Student: The target is a YbhB/YbcL family Raf kinase inhibitor-like protein from a Vulcanimicrobiota bacterium, and the design is a 64-residue minibinder.

Target: MIRALGRRLRGWRAGEQYRVAEDIRFARAPRALTLQSDAFADGAAIPQSKASPPLAWSGTPPQTQCLVLVVEDVDAPMLRPFVHALVYALDPATTALAAGALGRDADVAMGLNGFGKRAYAPPTPLPGHGPHRYVFTLLAVDYTPHFDQTPNRGRLLDAIAGHVLALGELTGVVER

Starting design: MTLEELKKEYEDLKEEFGPEYMVQAADDTTGELEKIKERYEKLMKVLDEVYEEEKAKIEEAEAQ

Here is the predicted structure of the unmutated complex.
Amino acid sequence: MIRALGRRLRGWRAGEQYRVAEDIRFARAPRALTLQSDAFADGAAIPQSKASPPLAWSGTPPQTQCLVLVVEDVDAPMLRPFVHALVYALDPATTALAAGALGRDADVAMGLNGFGKRAYAPPTPLPGHGPHRYVFTLLAVDYTPHFDQTPNRGRLLDAIAGHVLALGELTGVVER
Amino acid sequence: MTLEELKKEYEDLKEEFGPEYMVQAADDTTGELEKIKERYEKLMKVLDEVYEEEKAKIEEAEAQ
Repeated sequence: MIRALGRRLRGWRAGEQYRVAEDIRFARAPRALTLQSDAFADGAAIPQSKASPPLAWSGTPPQTQCLVLVVEDVDAPMLRPFVHALVYALDPATTALAAGALGRDADVAMGLNGFGKRAYAPPTPLPGHGPHRYVFTLLAVDYTPHFDQTPNRGRLLDAIAGHVLALGELTGVVER
Repeated sequence: MTLEELKKEYEDLKEEFGPEYMVQAADDTTGELEKIKERYEKLMKVLDEVYEEEKAKIEEAEAQ
């Protein structure tokens, strides 16, 4: 039944227009960050793995106080993109995350994904639903936000609104 | 596929799309809770319809 459900829902997609980079609070931020992965090219298939992909970037502005990473599925059959990872206080000197860096024992501050976990959730798109785009958005922020409780996407984005110096995107694709 | 396997798959999918995730998504998208709940209810209705269709196929095959 799972594939039959996927086929029935093929037209049900959150939409890329709701991704972080298209949010009105961030839409005018300079696209000065170059984000890439040694595991996949932009627009290409993400290799199947339980581990987070390796990431590397350049172009961090000198005024940057932290980096923020949002990973979201813009094709999930939800009203809005489904969050696969949040990272919210990366050191501005950082230029890479190794493969598997975003696990349960990550050395970086993680927010809540769409399952309510402080970890990277591997792509497991609904079989038969068609291709899903997983958008990795890196943001350079001019201060380090602090949270009394582990933030979700909304709380994280509210805290950095008006503080984004630059962003960059990388998109990978998974279909089952 | 057996009816027991089909029911297991159905219950697992219902858990995956649970109301708690839909409420959390509303908090993330500010002020859209009613729309998110409506989308969830429509999604659950489609899940129920697909389940009944697959169940009927198995039952028809077993009756032959």

How does the binder sit?

Tutor: All structures and outcomes here are computational predictions, with no assay behind them. The binder has two helices. On the first, L6, E9, Y10 and L13 gather around target M1, while F17 meets target M78. On the second, L43, V46 and V50 lie along the target's L5, R8, L9 and W12. In the connecting loop, D28 hydrogen-bonds to target N152 and E32 forms a salt bridge with target R80.

Student: What happens with L to E at position 13, Y to W at position 51 and E to D at position 54?

Tutor: Predicted affinity decreases sharply. Binder L13 nestles among target M1, I2 and L5, whereas E13 reaches only I2. Binder W51 hardly meets target M1, though D54 gains a hydrogen bond to its backbone. A charge in this greasy patch may be costly, but the swaps cannot be separated.

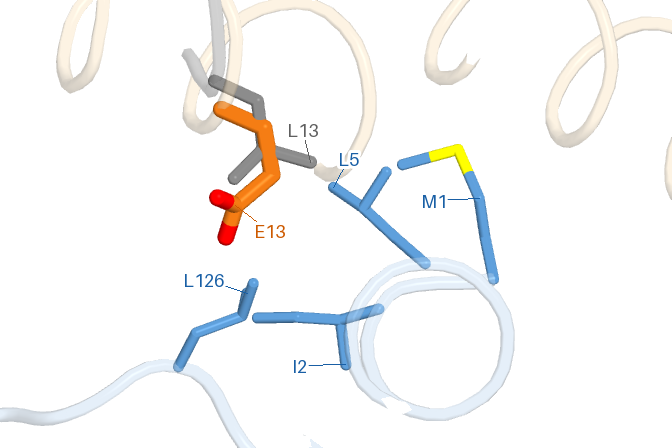
L to E at position 13, with the old side chain gray, the new one orange, and target M1, I2, L5 and L126 blue. Here and below, any dashes link polar atoms that lie close in one sampled model; the discussion ignores those that don't recur across predictions.

Student: And Y to L at position 10 with K to L at position 35?

Tutor: This mutant is expected to hurt. Binder position 10 still touches target M1, and position 35 still only grazes target L79, so the contacts offer no clear cause.

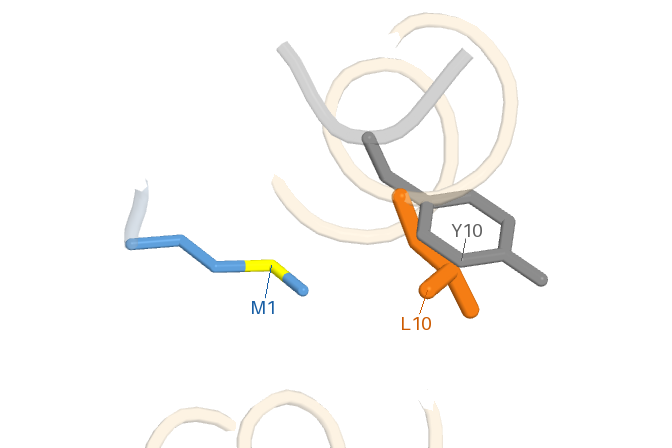
Y to L at position 10, beside target M1.

Student: What about E to R at position 9 and E to Q at position 49?

Tutor: They are computed to be strongly unfavorable. Binder E9 hydrogen-bonds to the backbone of target M1 and I2, while R9 finds no lasting contact. Position 49 skims target R8 either way, making the lost bonds the likelier cause.

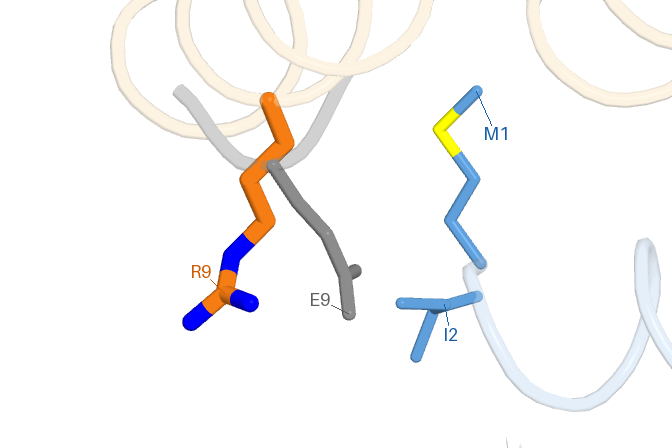
E to R at position 9, near target M1 and I2.

Student: How about K to W at position 42 and E to W at position 53?

Tutor: The pair is predicted to destabilize the complex. Binder W42 keeps target W12 and adds L9, but W53 gives up the salt bridge to target R8. The binder also shifts, perhaps to accommodate the bulk.

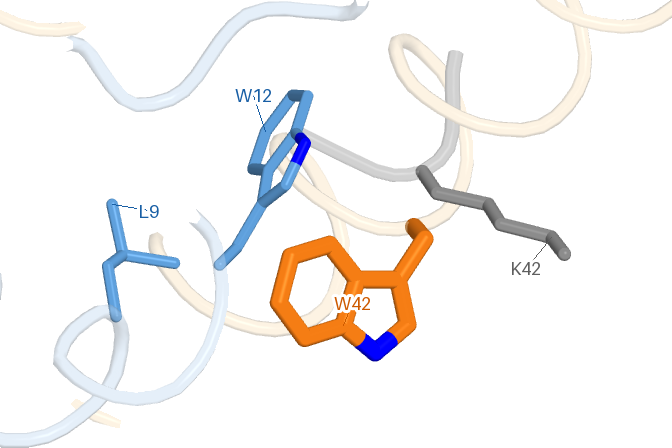
K to W at position 42, with target L9 and W12.

Student: Suppose E to R at position 9 comes with L to Y at position 13 and K to N at position 42?

Tutor: That is expected to hurt badly. Binder R9 touches target I2 but lacks the glutamate's backbone bonds. Binder Y13 forms its own bond to that backbone and reaches target L126, and N42 stays on target W12, apparently without compensating.

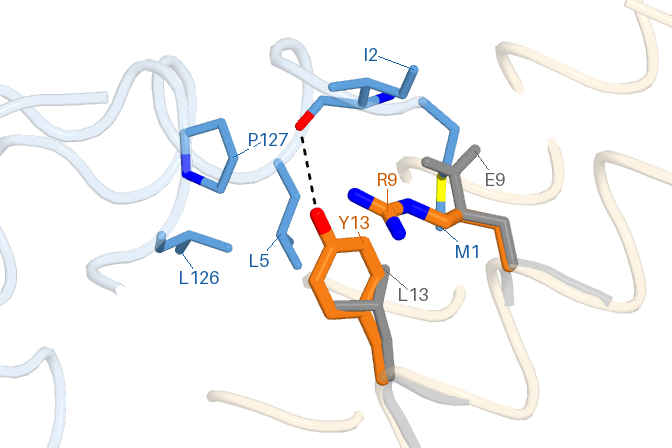
L to Y at position 13 and E to R at position 9, near target M1, I2, L5 and L126.

Student: What of I to M at position 36 and V to N at position 50?

Tutor: Predicted affinity decreases greatly, and no reliable placement emerges. In the parent sequence, I36 rests on target L79, and V50 sits among target M1, A4, L5 and R8. A polar amide may suit that snug site poorly, though either swap could be responsible.

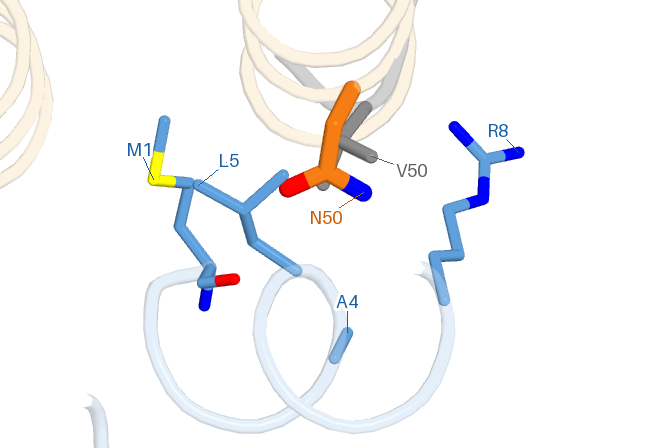
V to N at position 50, with target M1, A4, L5 and R8.

Student: And D to I at position 27 alone?

Tutor: It is computed to be highly unfavorable. Binder D27 only brushes target N152, yet with isoleucine the binder's placement becomes uncertain. Possibly a branched, nonpolar residue fits badly where the first helix ends.

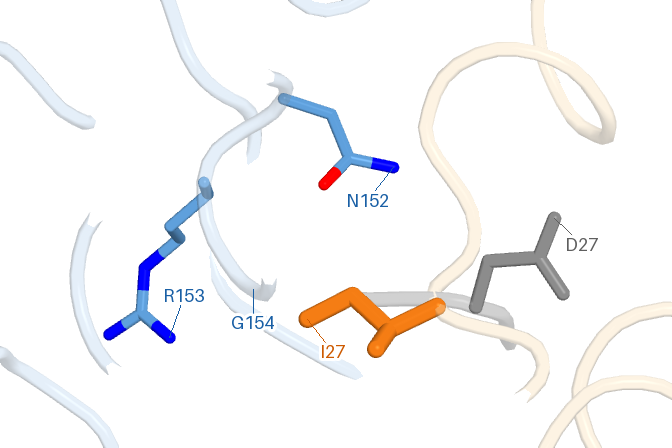
D to I at position 27, near target N152, R153 and G154.

Student: What does E to L at position 9 do?

Tutor: It is predicted to destabilize the complex severely. Leucine still touches target M1, but its side chain cannot hydrogen-bond to the backbone there. This lone swap suggests that, in this parent sequence, hydrophobic contact cannot replace those polar bonds.

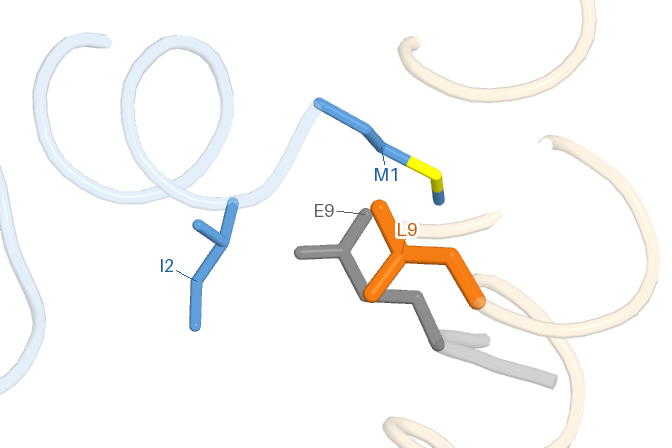
E to L at position 9, beside target M1 and I2.

Student: How about L to V at position 13, Y to E at position 21 and Y to W at position 51?

Tutor: Predicted affinity decreases, so the starting design remains the parent sequence. The shorter V13 keeps target I2 but loses M1 and L5, E21 loosens from target G114, and W51 stays on target M1. Thinner packing is a plausible cause.

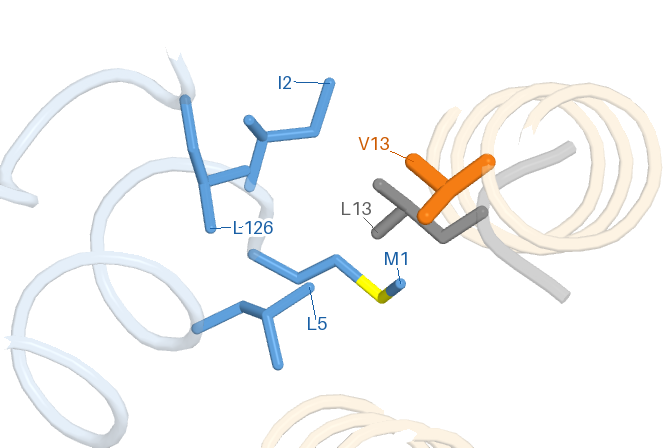
L to V at position 13, with target M1, I2, L5 and L126.

Student: And E to M at position 20?

Tutor: Predicted affinity increases, and this mutant becomes the parent sequence. Binder E20, on the first helix, has no settled partner, whereas methionine lies against target M78, F82 and F115. Its flexible, nonpolar chain probably covers a hydrophobic patch that glutamate cannot use. Binder Q24 also gains a hydrogen bond to the backbone of target L79.

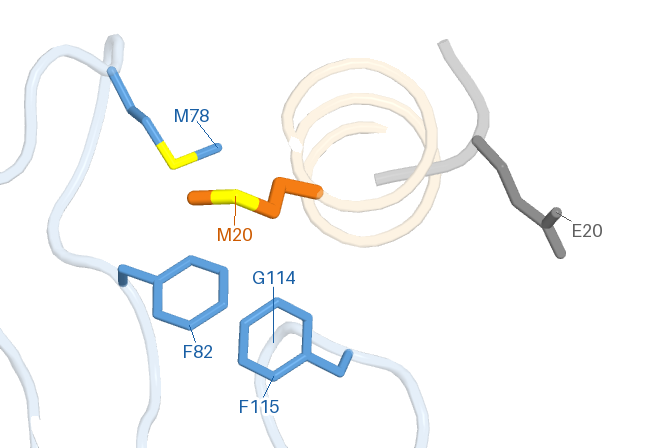
E to M at position 20, with the old binder overlaid on the new pose, near target M78, F82 and F115.

Student: What about E to D at position 32 and V to I at position 46?

Tutor: They are computed to be about neutral and are not kept. Binder D32 preserves the salt bridge to target R80 and adds contact with L79, while I46 meets target R8, L9 and W12 just as valine does.

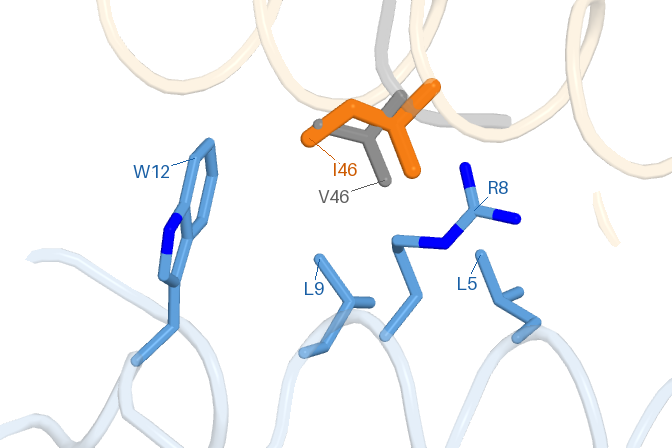
V to I at position 46, beside target R8, L9 and W12.

Student: What follows from E to Y at position 9, V to N at position 23 and R to A at position 39?

Tutor: Together they are expected to help, and all are carried forward. Binder Y9 leaves target M1 but, unlike leucine, retains a hydrogen bond to the backbone of I2. Binder N23 bonds to the backbone of target G114, which valine merely touches. Binder A39 keeps target W12 while losing M78 and L79. No single swap can take the credit.

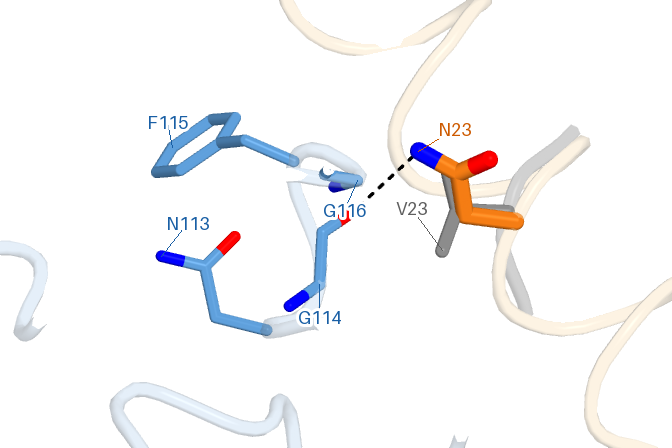
V to N at position 23, near target G114 and F115.

Student: And M to W at position 1, N to S at position 23 and K to V at position 35?

Tutor: This mutant is computed to be unfavorable. Each position keeps its target partner: I2, G114 and L79, respectively. Elsewhere, binder D27 loses packing against target N152, and binder T29 against target G154 and D158, which may contribute.

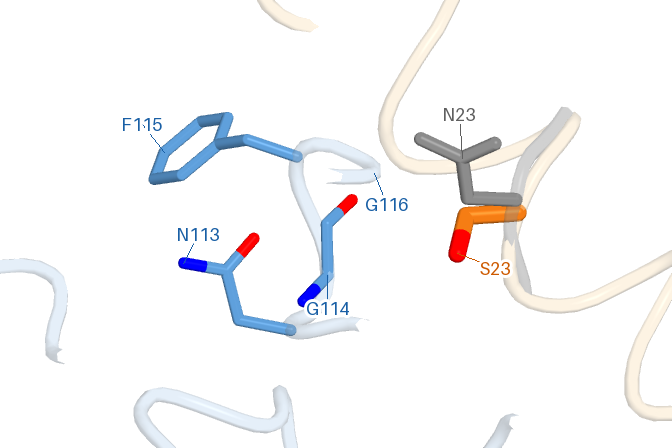
N to S at position 23, near target G114 and F115.

Student: How about P to L at position 19 with D to S at position 27?

Tutor: They are predicted to stabilize the complex, and both join the parent sequence. Binder P19 scarcely reaches target G114, whereas L19 leans on target F115. Binder S27 trades a hydrogen bond to target N152 for bonds to the backbone of R153 and G154. Either the added nonpolar contact or the new bonding could account for the gain.

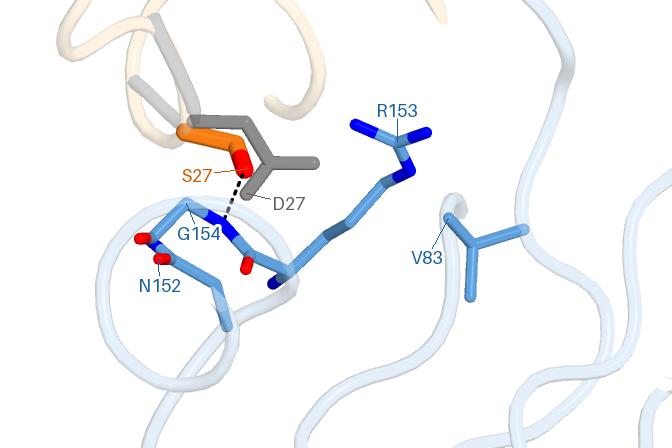
D to S at position 27, with target N152, R153 and G154.

Student: What does E to K at position 32 do?

Tutor: Predicted affinity hardly moves, and E32 stays. The salt bridge gives way to a positive charge near target R80, so that pairing seems to contribute little.

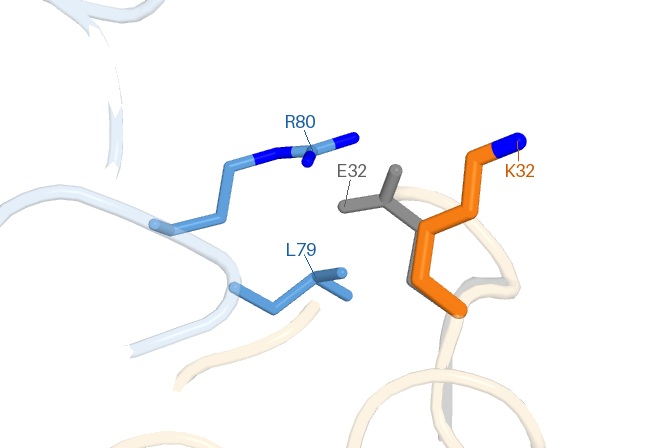
E to K at position 32, beside target L79 and R80.

Student: And Y to S at position 9 with Y to F at position 21?

Tutor: They are expected to make little difference, and neither is kept. Binder S9 largely lets go of target I2, while F21 holds target M78 without the hydroxyl that bonds to the backbone of P77. Binder L6, Y10 and L13 gain contacts at the target's N-terminus, perhaps compensating.

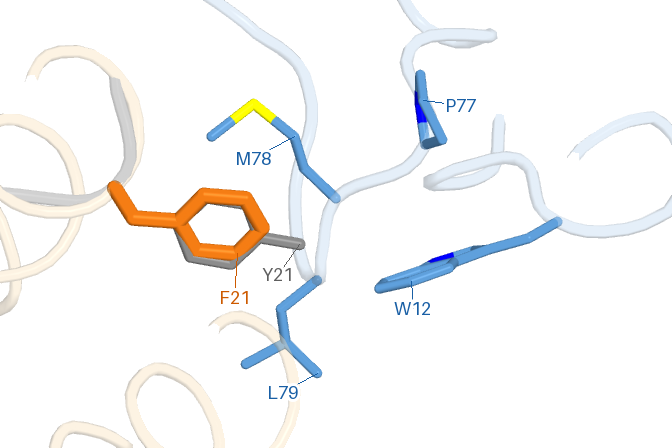
Y to F at position 21, near target P77 and M78.

Student: What about S to D at position 27 and L to F at position 43?

Tutor: The pair is computed to be roughly neutral, leaving the parent sequence unchanged. Binder D27 exchanges serine's backbone bonds for one to target N152, and F43 covers target L9 and W12 as leucine does. Serine may therefore not be essential.

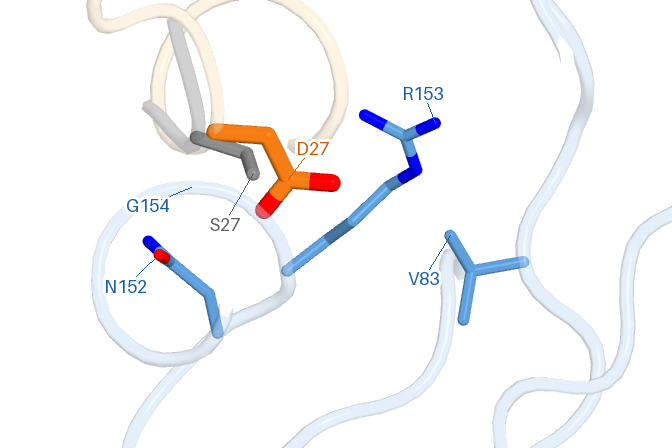
S to D at position 27, with target N152, R153 and G154.

Student: And E to L at position 16, S to D at position 27 and V to A at position 46?

Tutor: Predicted affinity decreases. Binder L16 still touches target F115, D27 keeps a backbone bond to target R153 but not G154, and A46 still meets target L9. Alanine's smaller surface or lost contacts with target P77 might matter, but the cause is unresolved.

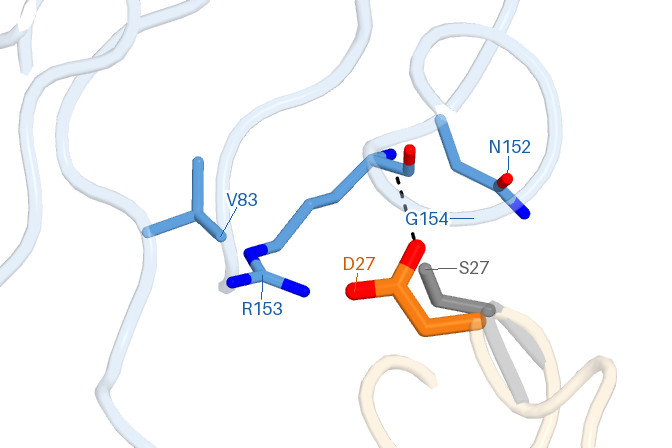
S to D at position 27, near target V83, N152, R153 and G154.

Student: Which design comes out best?

Tutor: The one carrying Y9, L19, M20, N23, S27 and A39, whose predicted affinity is far above the starting design's.

Final design: MTLEELKKYYEDLKEEFGLMYMNQAASDTTGELEKIKEAYEKLMKVLDEVYEEEKAKIEEAEAQ

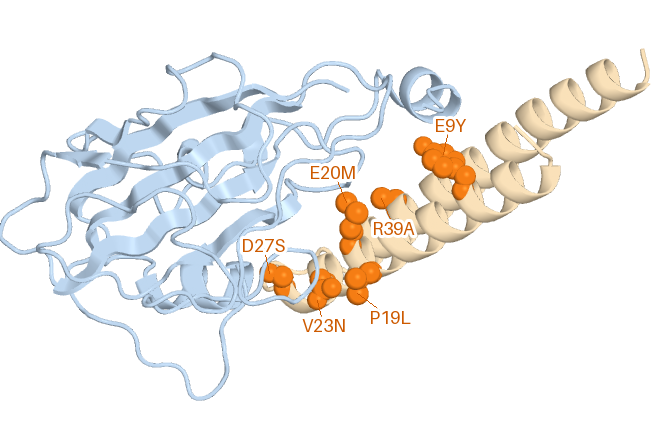
The final complex, with the target pale blue, the binder pale orange and side chains that differ from the start as orange spheres.

Student: So what does this target want from a binder?

Tutor: The predictions favor nonpolar side chains on two patches. One is target M78, F82 and F115, covered by binder M20, the only gain traced to a single swap, with L19 alongside. The other is target L5, L9 and W12, covered by binder L43, V46, L47 and V50. They also favor designs with polar groups that reach the target's backbone, as binder N23, Q24 and S27 do, while the charge at position 32 matters little.

They argue against isoleucine at binder position 27 and, at least in the starting design, leucine at position 9. With less certainty, because those swaps come in groups, they discourage arginine at position 9, charging or shrinking L13, and making V50 polar.